Q: The target is cobalamin biosynthesis protein CbiX from an unclassified Acidiferrobacter, possibly just one domain of it: MSPDARRARRVPRGIVTGGEGHLLVAHGSSDTRWRAPFEELARRLACRHPACPVVLSYLERAAPDVPRALSDLYHRGCRQIRVSPLFLSHGRHLQHDLPDLLADARRRHPDLIIVCAPALGERQDFLAALLAVLA

The starting nanobody, numbered sequentially along its chain, is: QVQLVESGGGLVQPGGSLRLSCAASGFTISKAQMNWYRQVPGQGLEWVTSIFPDGEKKYADSVKGRFTVSRDNPKSTVSLQMNSLKPEDTGVYYCMAEHPDYYVVPHWGQGTQVTVSS

This is the structural model for those sequences.
């Protein structure tokens, strides 16, 4: 963990009033076979962290969309939501679509803390795992 | 590096006033949502107020009418004017920034203590 991340982790102790949730964001498809790997990932994450609700959402062509999923987590009592974009690279979705949707959600729920992770292709641990698979 | 430093806390009688300040460095606050949270001993963090880039302000019901948030973008500061203070306002007050042009990563200050006691 970098020194800057350590300073950020020295923020207030304790959990915000309300729970923590995890939102997965995939591109989306009407094809159930396309969605199956993401659905399996969501199930495994939920098993790993049973006290943290996990919701899989889509930017298009499948339900729920991001605003509905965020609203669901909020009304279930979550006040901190981690957002994991399941994309390999920065594209229009990460530069415009998703940030806009998250900003709208924060305005509707100003007591909601949203932490959005980088795209998977920007993570060195992900790239190392992918290289191991392809090698 | 992003840094937020709160100041202005102290001991005050019920009914009194305090003005908190949050000095920001390492980013442009004009595009950020700036927030105040507080932590009462033995409890979790509680949202107090937010000020948005367009100047819109929102307040928790428990402080509405008594607290006013403001920002001074050229000076990179956010302020919280707290009037008509009550013992239940006692806690550590934290400034927090959320920037819309990056992945949303909250940045927190170190906090400043406010004690409202006879």
């Amino acid at each position: 963990m970098s020194p800057d991340a350590r300073r950020a982790r020295r923020v207030p102790r304790g959990i915000v009033t309300g729970g923590e949730g995890h939102l997965l964001v995939a591109h989306g498809s009407s094809d159930t076979r396309w969605r199956a790997p993401f659905e399996e990932l969501a199930r495994r994450l939920a098993c790993r962290h049973p006290a943290c609700p996990v919701v899989l959402s889509y930017l298009e062509r499948a339900a729920p969309d991001v605003p509905r999923a965020l609203s669901d987590l909020y009304h279930r009592g979550c006040r901190q939501i981690r957002v994991s974009p399941l994309f390999l690279s920065h594209g229009r979705h990460l530069q415009h679509d998703l940030p806009d949707l998250l900003a709208d959600a924060r305005r509707r729920h100003p007591d909601l803390i949203i932490v959005c992770a980088p795209a998977l292709g920007e993570r060195q641990d992900f790239l190392a795992a992918l290289l191991a698979v392809l090698a | 590096q992003v840094q937020l430093v709160e100041s202005g806390g102290g001991l005050v009688q019920p009914g009194g006033s305090l003005r908190l300040s949050c000095a920001a460095s390492g980013f442009t606050i004009s595009k950020a949502q700036m927030n105040w949270y507080r932590q009462v001993p033995g409890q979790g963090l509680e949202w107090v107020t937010s000020i948005f880039p367009d100047g819109e302000k929102k307040y928790a019901d428990s402080v509405k009418g008594r607290f006013t948030v403001s920002r001074d973008n050229p000076k990179s500061t956010v302020s919280l004017q707290m009037n008509s203070l009550k013992p239940e306002d006692t806690g550590v007050y934290y400034c927090m920034a959320e920037h819309p042009d990056y992945y949303v990563v909250p940045h927190w200050g170190q906090g400043t203590q406010v004690t409202v006691s006879s």

A: Every structure and binding effect here comes from computation rather than measurement.

Q: The first round puts phenylalanine in place of both Met96 and Tyr103 in the binder's CDR3. Met96 rests on target Ile113, while Tyr103 lies against target Ala117, Pro118 and Glu122, hydrogen-bonding to the last. In which direction does the pair push predicted binding?

A: Downward. Phe96 still meets Ile113, but Phe103 only grazes target His90, and binder Val104 loses its backbone hydrogen bond with target Cys116. Removing the tyrosine hydroxyl may loosen the loop, though either replacement could be responsible.

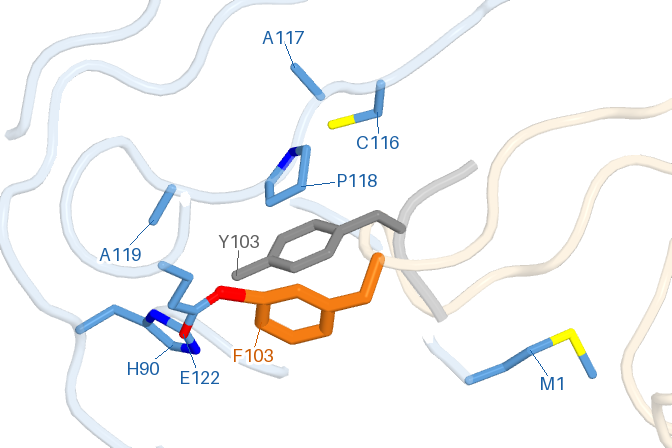
Phenylalanine in place of Tyr103 near target His90, Pro118 and Glu122, with the old side chain gray, the new one orange and target residues blue. The close-ups each come from a single predicted structure, whose polar contacts are dashed; some don't hold up in repeat predictions, and the text doesn't count them.

Q: Binder Val104 pairs its backbone with target Cys116. Is threonine in its place a predicted upgrade?

A: Yes, an upgrade, and this design becomes the parent. Threonine keeps the backbone bond and valine's branched shape while adding a hydroxyl. The contacts don't explain the gain, since none is added and binder Met96 and Pro106 ease away from target Ile113.

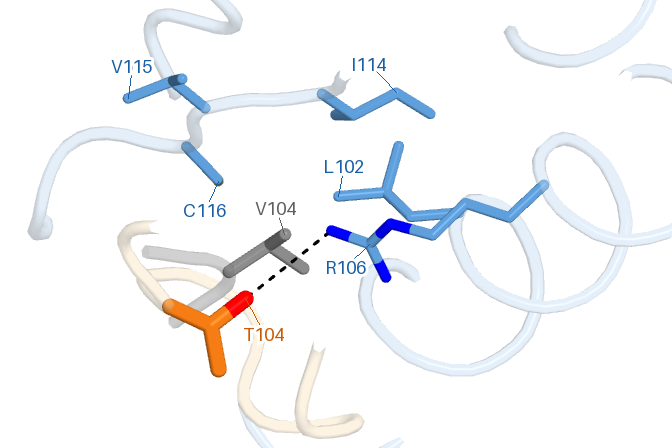
Threonine in place of Val104, with target Ile114, Val115 and Cys116.

Q: Say we engineer tryptophan in place of the binder's Thr104, which holds that bond to Cys116. Gain, loss, or no real change in modelled binding?

A: A large loss. The bond disappears, the ring lies against target Pro99 and Ala103, and the binder shifts its pose. Tryptophan is probably too bulky to let the loop stay beside the target's strand.

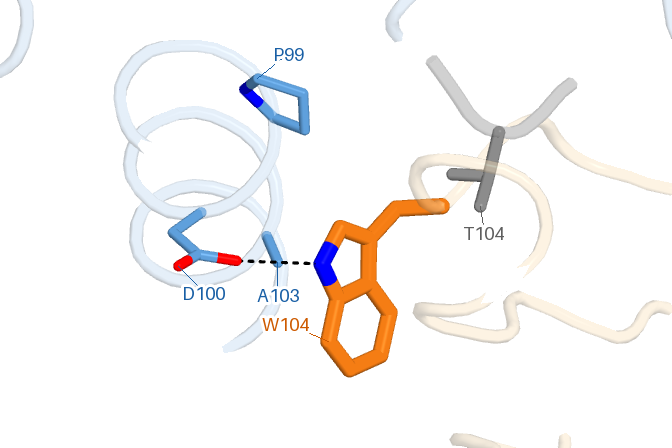
Tryptophan in place of Thr104, with target Pro99, Asp100 and Ala103.

Q: In CDR3, His99 has no lasting target contact and His107 brushes target Arg9. With aspartate in place of each, would the variant be expected to bind better or worse than the parent?

A: Worse. Asp107 forms a salt bridge with Arg9 and Asp99 finds no partner, while binder Thr104 loses its bond to target Cys116 and binder Tyr94 leaves target Pro12. The new charge pair apparently fails to repay those losses.

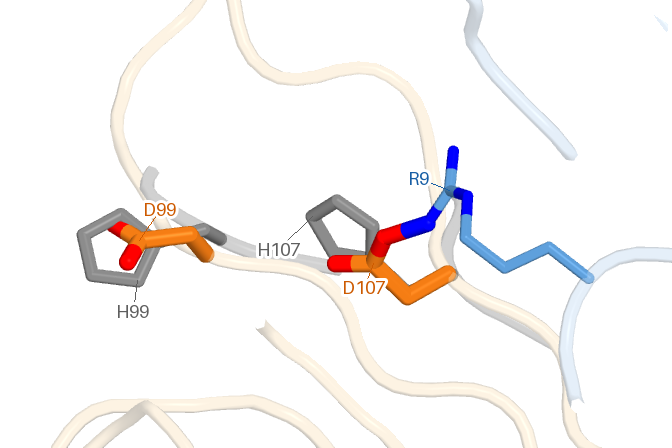
Aspartate in place of His99 and His107, with target Arg9.

Q: Binder Pro106 sits against target Val115. Which way does aspartate in its place move predicted binding?

A: Downward. Asp106 makes only glancing contact with target Arg13, Ile113, Ile114 and Val115. A charged group likely suits this greasy strand poorly, since it must shed water to approach.

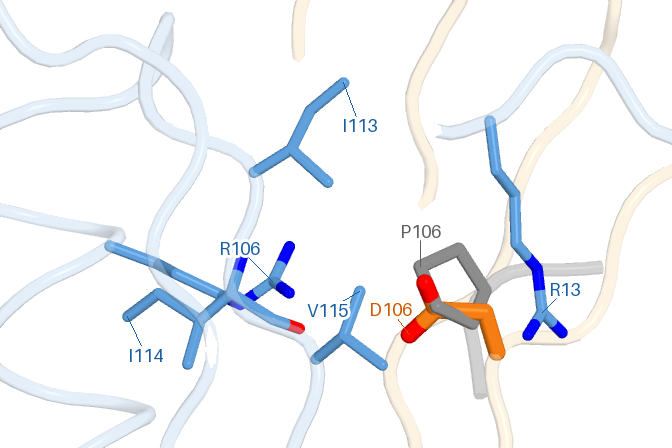
Aspartate in place of Pro106, with target Arg13, Ile113, Ile114 and Val115.

Q: Lys57, in CDR2, has no regular contact with the target. Is threonine in its place an upgrade in the predictions?

A: No, more of a sidegrade, so the parent keeps lysine. Threonine makes no steady contact either, which probably explains the indifference.

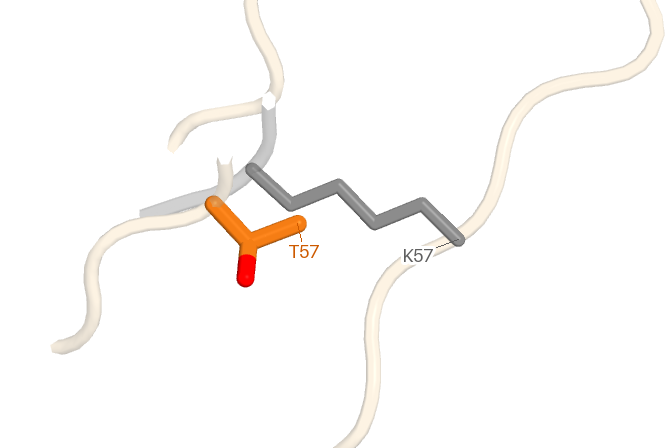
Threonine in place of Lys57, with no target residue near enough to draw.

Q: Suppose tryptophan's smaller aromatic relative, tyrosine, goes in place of binder Pro106, the neighbor of target Val115. Predicted gain, loss, or no real change?

A: Loss. Tyr106 reaches target Arg106, Ile113 and Ile114 and hydrogen-bonds to the backbones of Ala8 and Ile114. But the pose shifts, and binder Thr104 trades its backbone pairing with target Cys116 for a different hydrogen bond. The ring seems to win its contacts by disturbing the existing fit.

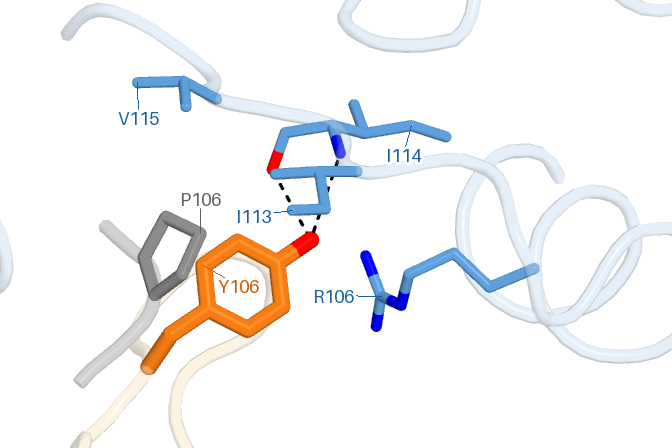
Tyrosine in place of Pro106, with target Arg106, Ile113, Ile114 and Val115.

Q: Asp54, in CDR2, forms a salt bridge with target Arg107. Would tryptophan in its place be predicted to bind better or worse than the parent?

A: Far worse. The ring lies against Arg107, but the salt bridge is gone, as is the one from binder Glu56. This arginine appears to need opposite charge, for which aromatic contact is a poor substitute.

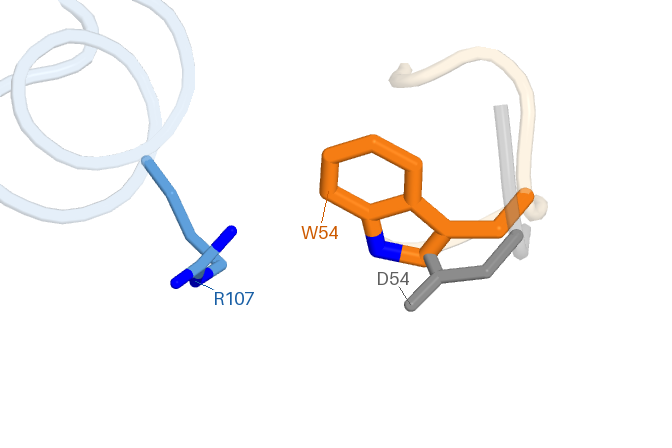
Tryptophan in place of Asp54, with target Arg107.

Q: Where does asparagine in place of binder Thr104, the backbone partner of target Cys116, send modelled binding?

A: Sharply downward. Asn104 abandons Cys116 to touch target Pro99 and hydrogen-bond to its backbone. Asparagine is small and polar too, so those traits alone seem insufficient here.

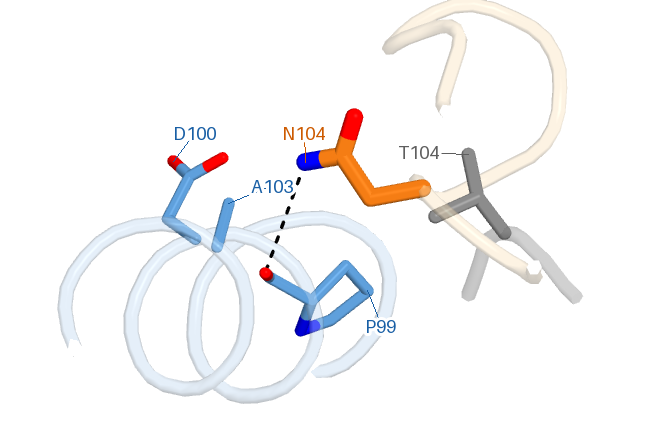
Asparagine in place of Thr104, with target Pro99, Asp100 and Ala103.

Q: Is leucine in place of that same Thr104, paired with Cys116 in the parent, a predicted upgrade?

A: No, a downgrade. Leu104 also loses the bond and settles against target Pro99, Leu102 and Arg106. Only valine and threonine keep the pairing. Both branch at the beta carbon, which favors an extended backbone and may be what matters.

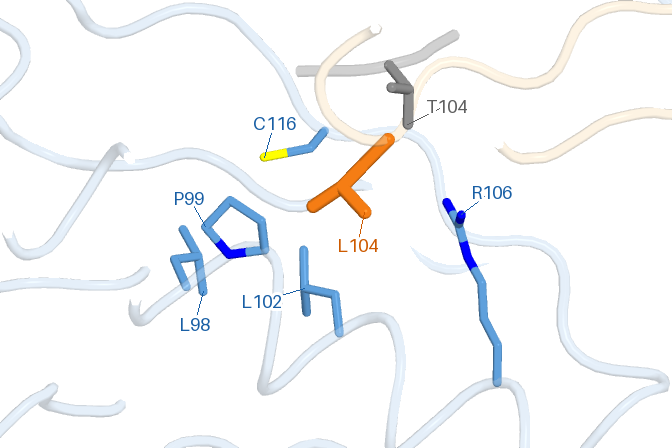
Leucine in place of Thr104, with target Pro99, Leu102, Arg106 and Cys116.

Q: In the parent, binder Met96 grazes target Ile113, and binder Tyr103 lies against target Cys116 and Pro118. Say we put phenylalanine in place of Met96 and histidine in place of Tyr103. Gain, loss, or no real change in expected binding?

A: Loss. Phe96 sits more snugly on Ile113, but His103 only skims Cys116, and binder Trp108 leaves target Pro12. Both losing pairs involving Tyr103 also contain Phe96, so the blame can't be assigned.

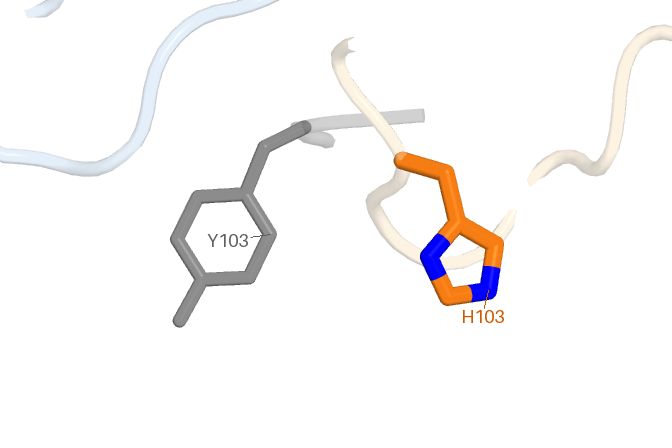
Histidine in place of Tyr103, with no target residue near enough to draw.

Q: Gln33, in CDR1, lightly touches target Arg106 and Pro110. With lysine in its place, is binding predicted to be better or worse than the parent's?

A: Better, and this is the new parent. Lys33 lies along both residues and hydrogen-bonds to Pro110's backbone. Binder Phe52 gains contact with target Arg106 and binder Met96 with target Ile113, though binder Lys58 loses a hydrogen bond to target Arg107's backbone. Lysine's long chain probably supplies packing while its amine reaches a backbone carbonyl.

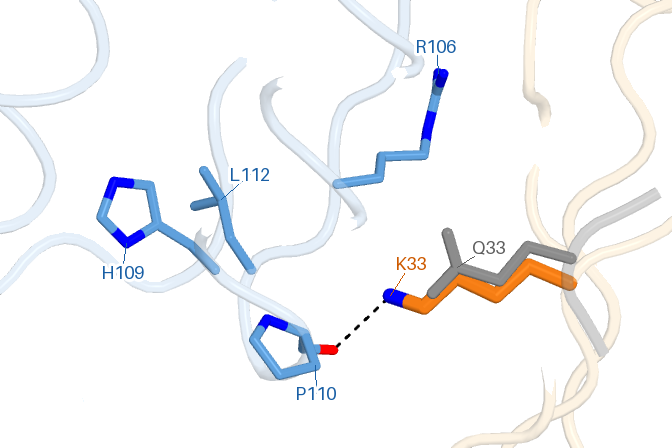
Lysine in place of Gln33, with target Arg106, Pro110 and Leu112.

Q: Asn35 in CDR1 and Ser50 in CDR2 each brush target Pro110. In which direction do aspartate in place of Asn35 and threonine in place of Ser50 push predicted binding?

A: Downward. Thr50 presses closer to Pro110, while Asp35 still only grazes it. An unpaired charge or some crowding might be the cost, but the contacts don't show why.

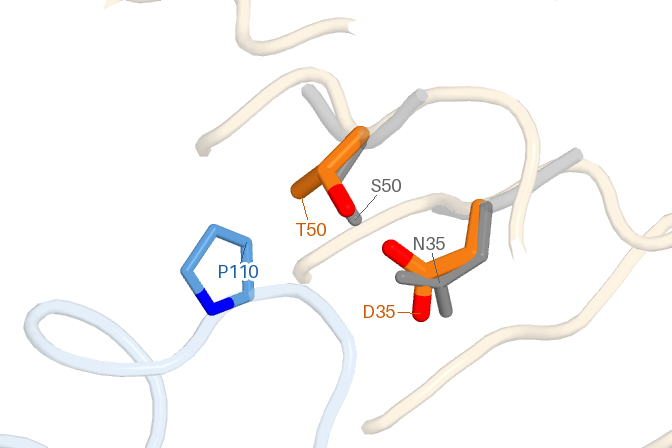
Aspartate in place of Asn35 and threonine in place of Ser50, with target Pro110.

Q: Is isoleucine in place of binder Pro106, which rests on target Val115, a modelled upgrade?

A: No, a sidegrade, and proline stays. Ile106 keeps the Val115 contact. Set beside aspartate and tyrosine, this suggests the spot suits a nonpolar side chain of modest size.

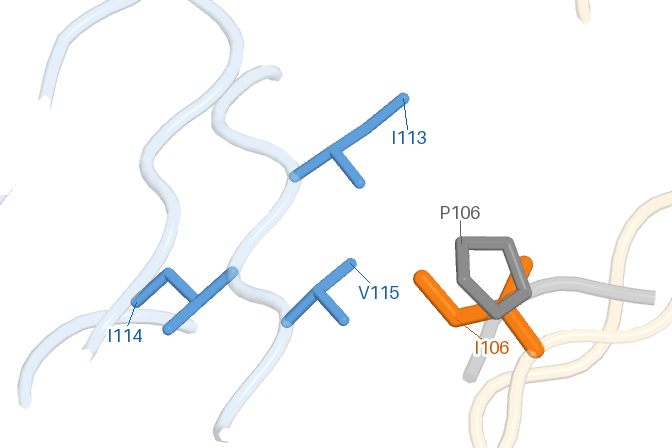
Isoleucine in place of Pro106, with target Ile113, Ile114 and Val115.

Q: In this parent, binder Tyr103 hydrogen-bonds to target His90 and Glu122 and lies against His90 and Pro118, while binder Val105 has no lasting contact. Say we engineer arginine in place of Tyr103 and proline in place of Val105. Predicted gain, loss, or no real change?

A: Gain, and both are carried forward. Arg103 forms a salt bridge with Glu122, and Pro105 skims target Val115 as binder Pro106 leaves it. New hydrogen bonds link binder Gly44 to target Thr17, binder His99 to target Arg106, and binder Tyr102 to target Leu102. Charge pairing and a stiffer loop may both help, but neither replacement is tested alone.

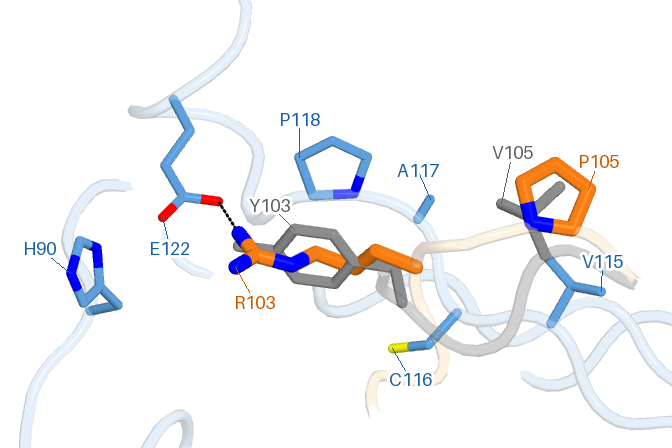
Arginine in place of Tyr103 and proline in place of Val105, with target His90, Val115, Pro118 and Glu122.

Q: Binder Asn35 grazes target Pro110, and binder Phe52 lies across target Arg106 and Arg107. With glycine in place of Asn35 and leucine in place of Phe52, would expected binding be better or worse than the parent's?

A: Worse. Gly35 has no steady contact, and Leu52 keeps only Arg107. Despite some new contacts nearby, binder Lys33 slips off target Arg106 and binder Glu56 loses its salt bridge. The flat ring may organize the arginines, although glycine could also weaken the binder's own fold.

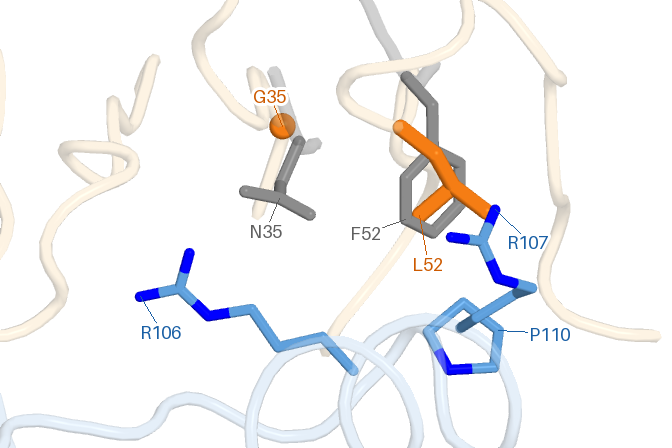
Glycine in place of Asn35 and leucine in place of Phe52, with target Arg106, Arg107 and Pro110.

Q: Which way does isoleucine in place of binder Ser50, in light contact with target Pro110, move predicted binding?

A: Steeply downward. Ile50 only brushes target Arg106 and Pro110. Binder Asn35 and Trp47 gain hydrogen bonds, but binder Lys33 loses its hold on Pro110 and binder Glu98 its packing against Arg106. The larger side chain probably crowds this patch.

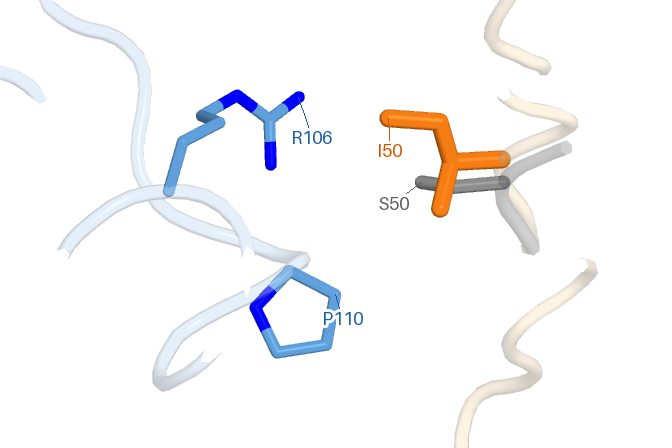
Isoleucine in place of Ser50, with target Arg106 and Pro110.

Q: Which design comes out best overall?

A: The one carrying Lys33, Arg103, Thr104 and Pro105. It is predicted to bind far better than the start, with a confidently modelled interface. Its sequence is: QVQLVESGGGLVQPGGSLRLSCAASGFTISKAKMNWYRQVPGQGLEWVTSIFPDGEKKYADSVKGRFTVSRDNPKSTVSLQMNSLKPEDTGVYYCMAEHPDYRTPPHWGQGTQVTVSS

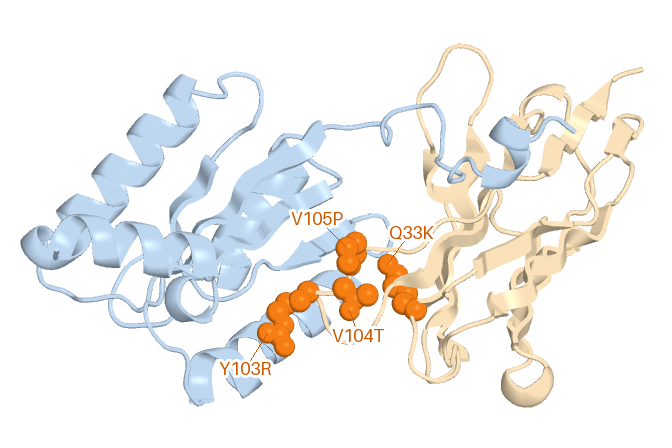
The final complex, with the target pale blue, the binder pale orange and the side chains that differ from the start as orange spheres.

Q: What does this target want from a binder?

A: The predictions favor acidic side chains at binder positions 54, 56 and 98 to meet target Arg107 and Arg106, with phenylalanine at 52 across both arginines and lysine at 33 reaching target Pro110.

In CDR3 they favor arginine at 103 facing target Glu122, together with proline at 105, a small beta-branched residue at 104, preferably threonine, and proline or isoleucine at 106. Backbone pairing with target Cys116 appears valuable, and in the final model binder Tyr102 supplies it.

Other contacts persist without a test of their own. Binder Leu45 runs along target residues 15 to 17, Trp47 covers target Pro110 and Asp111, and Trp108 covers target Pro12 and Ile113.

The predictions disfavor bulk at binder position 50, tryptophan at 54, tryptophan, leucine or asparagine at 104, and aspartate or tyrosine at 106. New contacts often fail to pay when they displace established ones.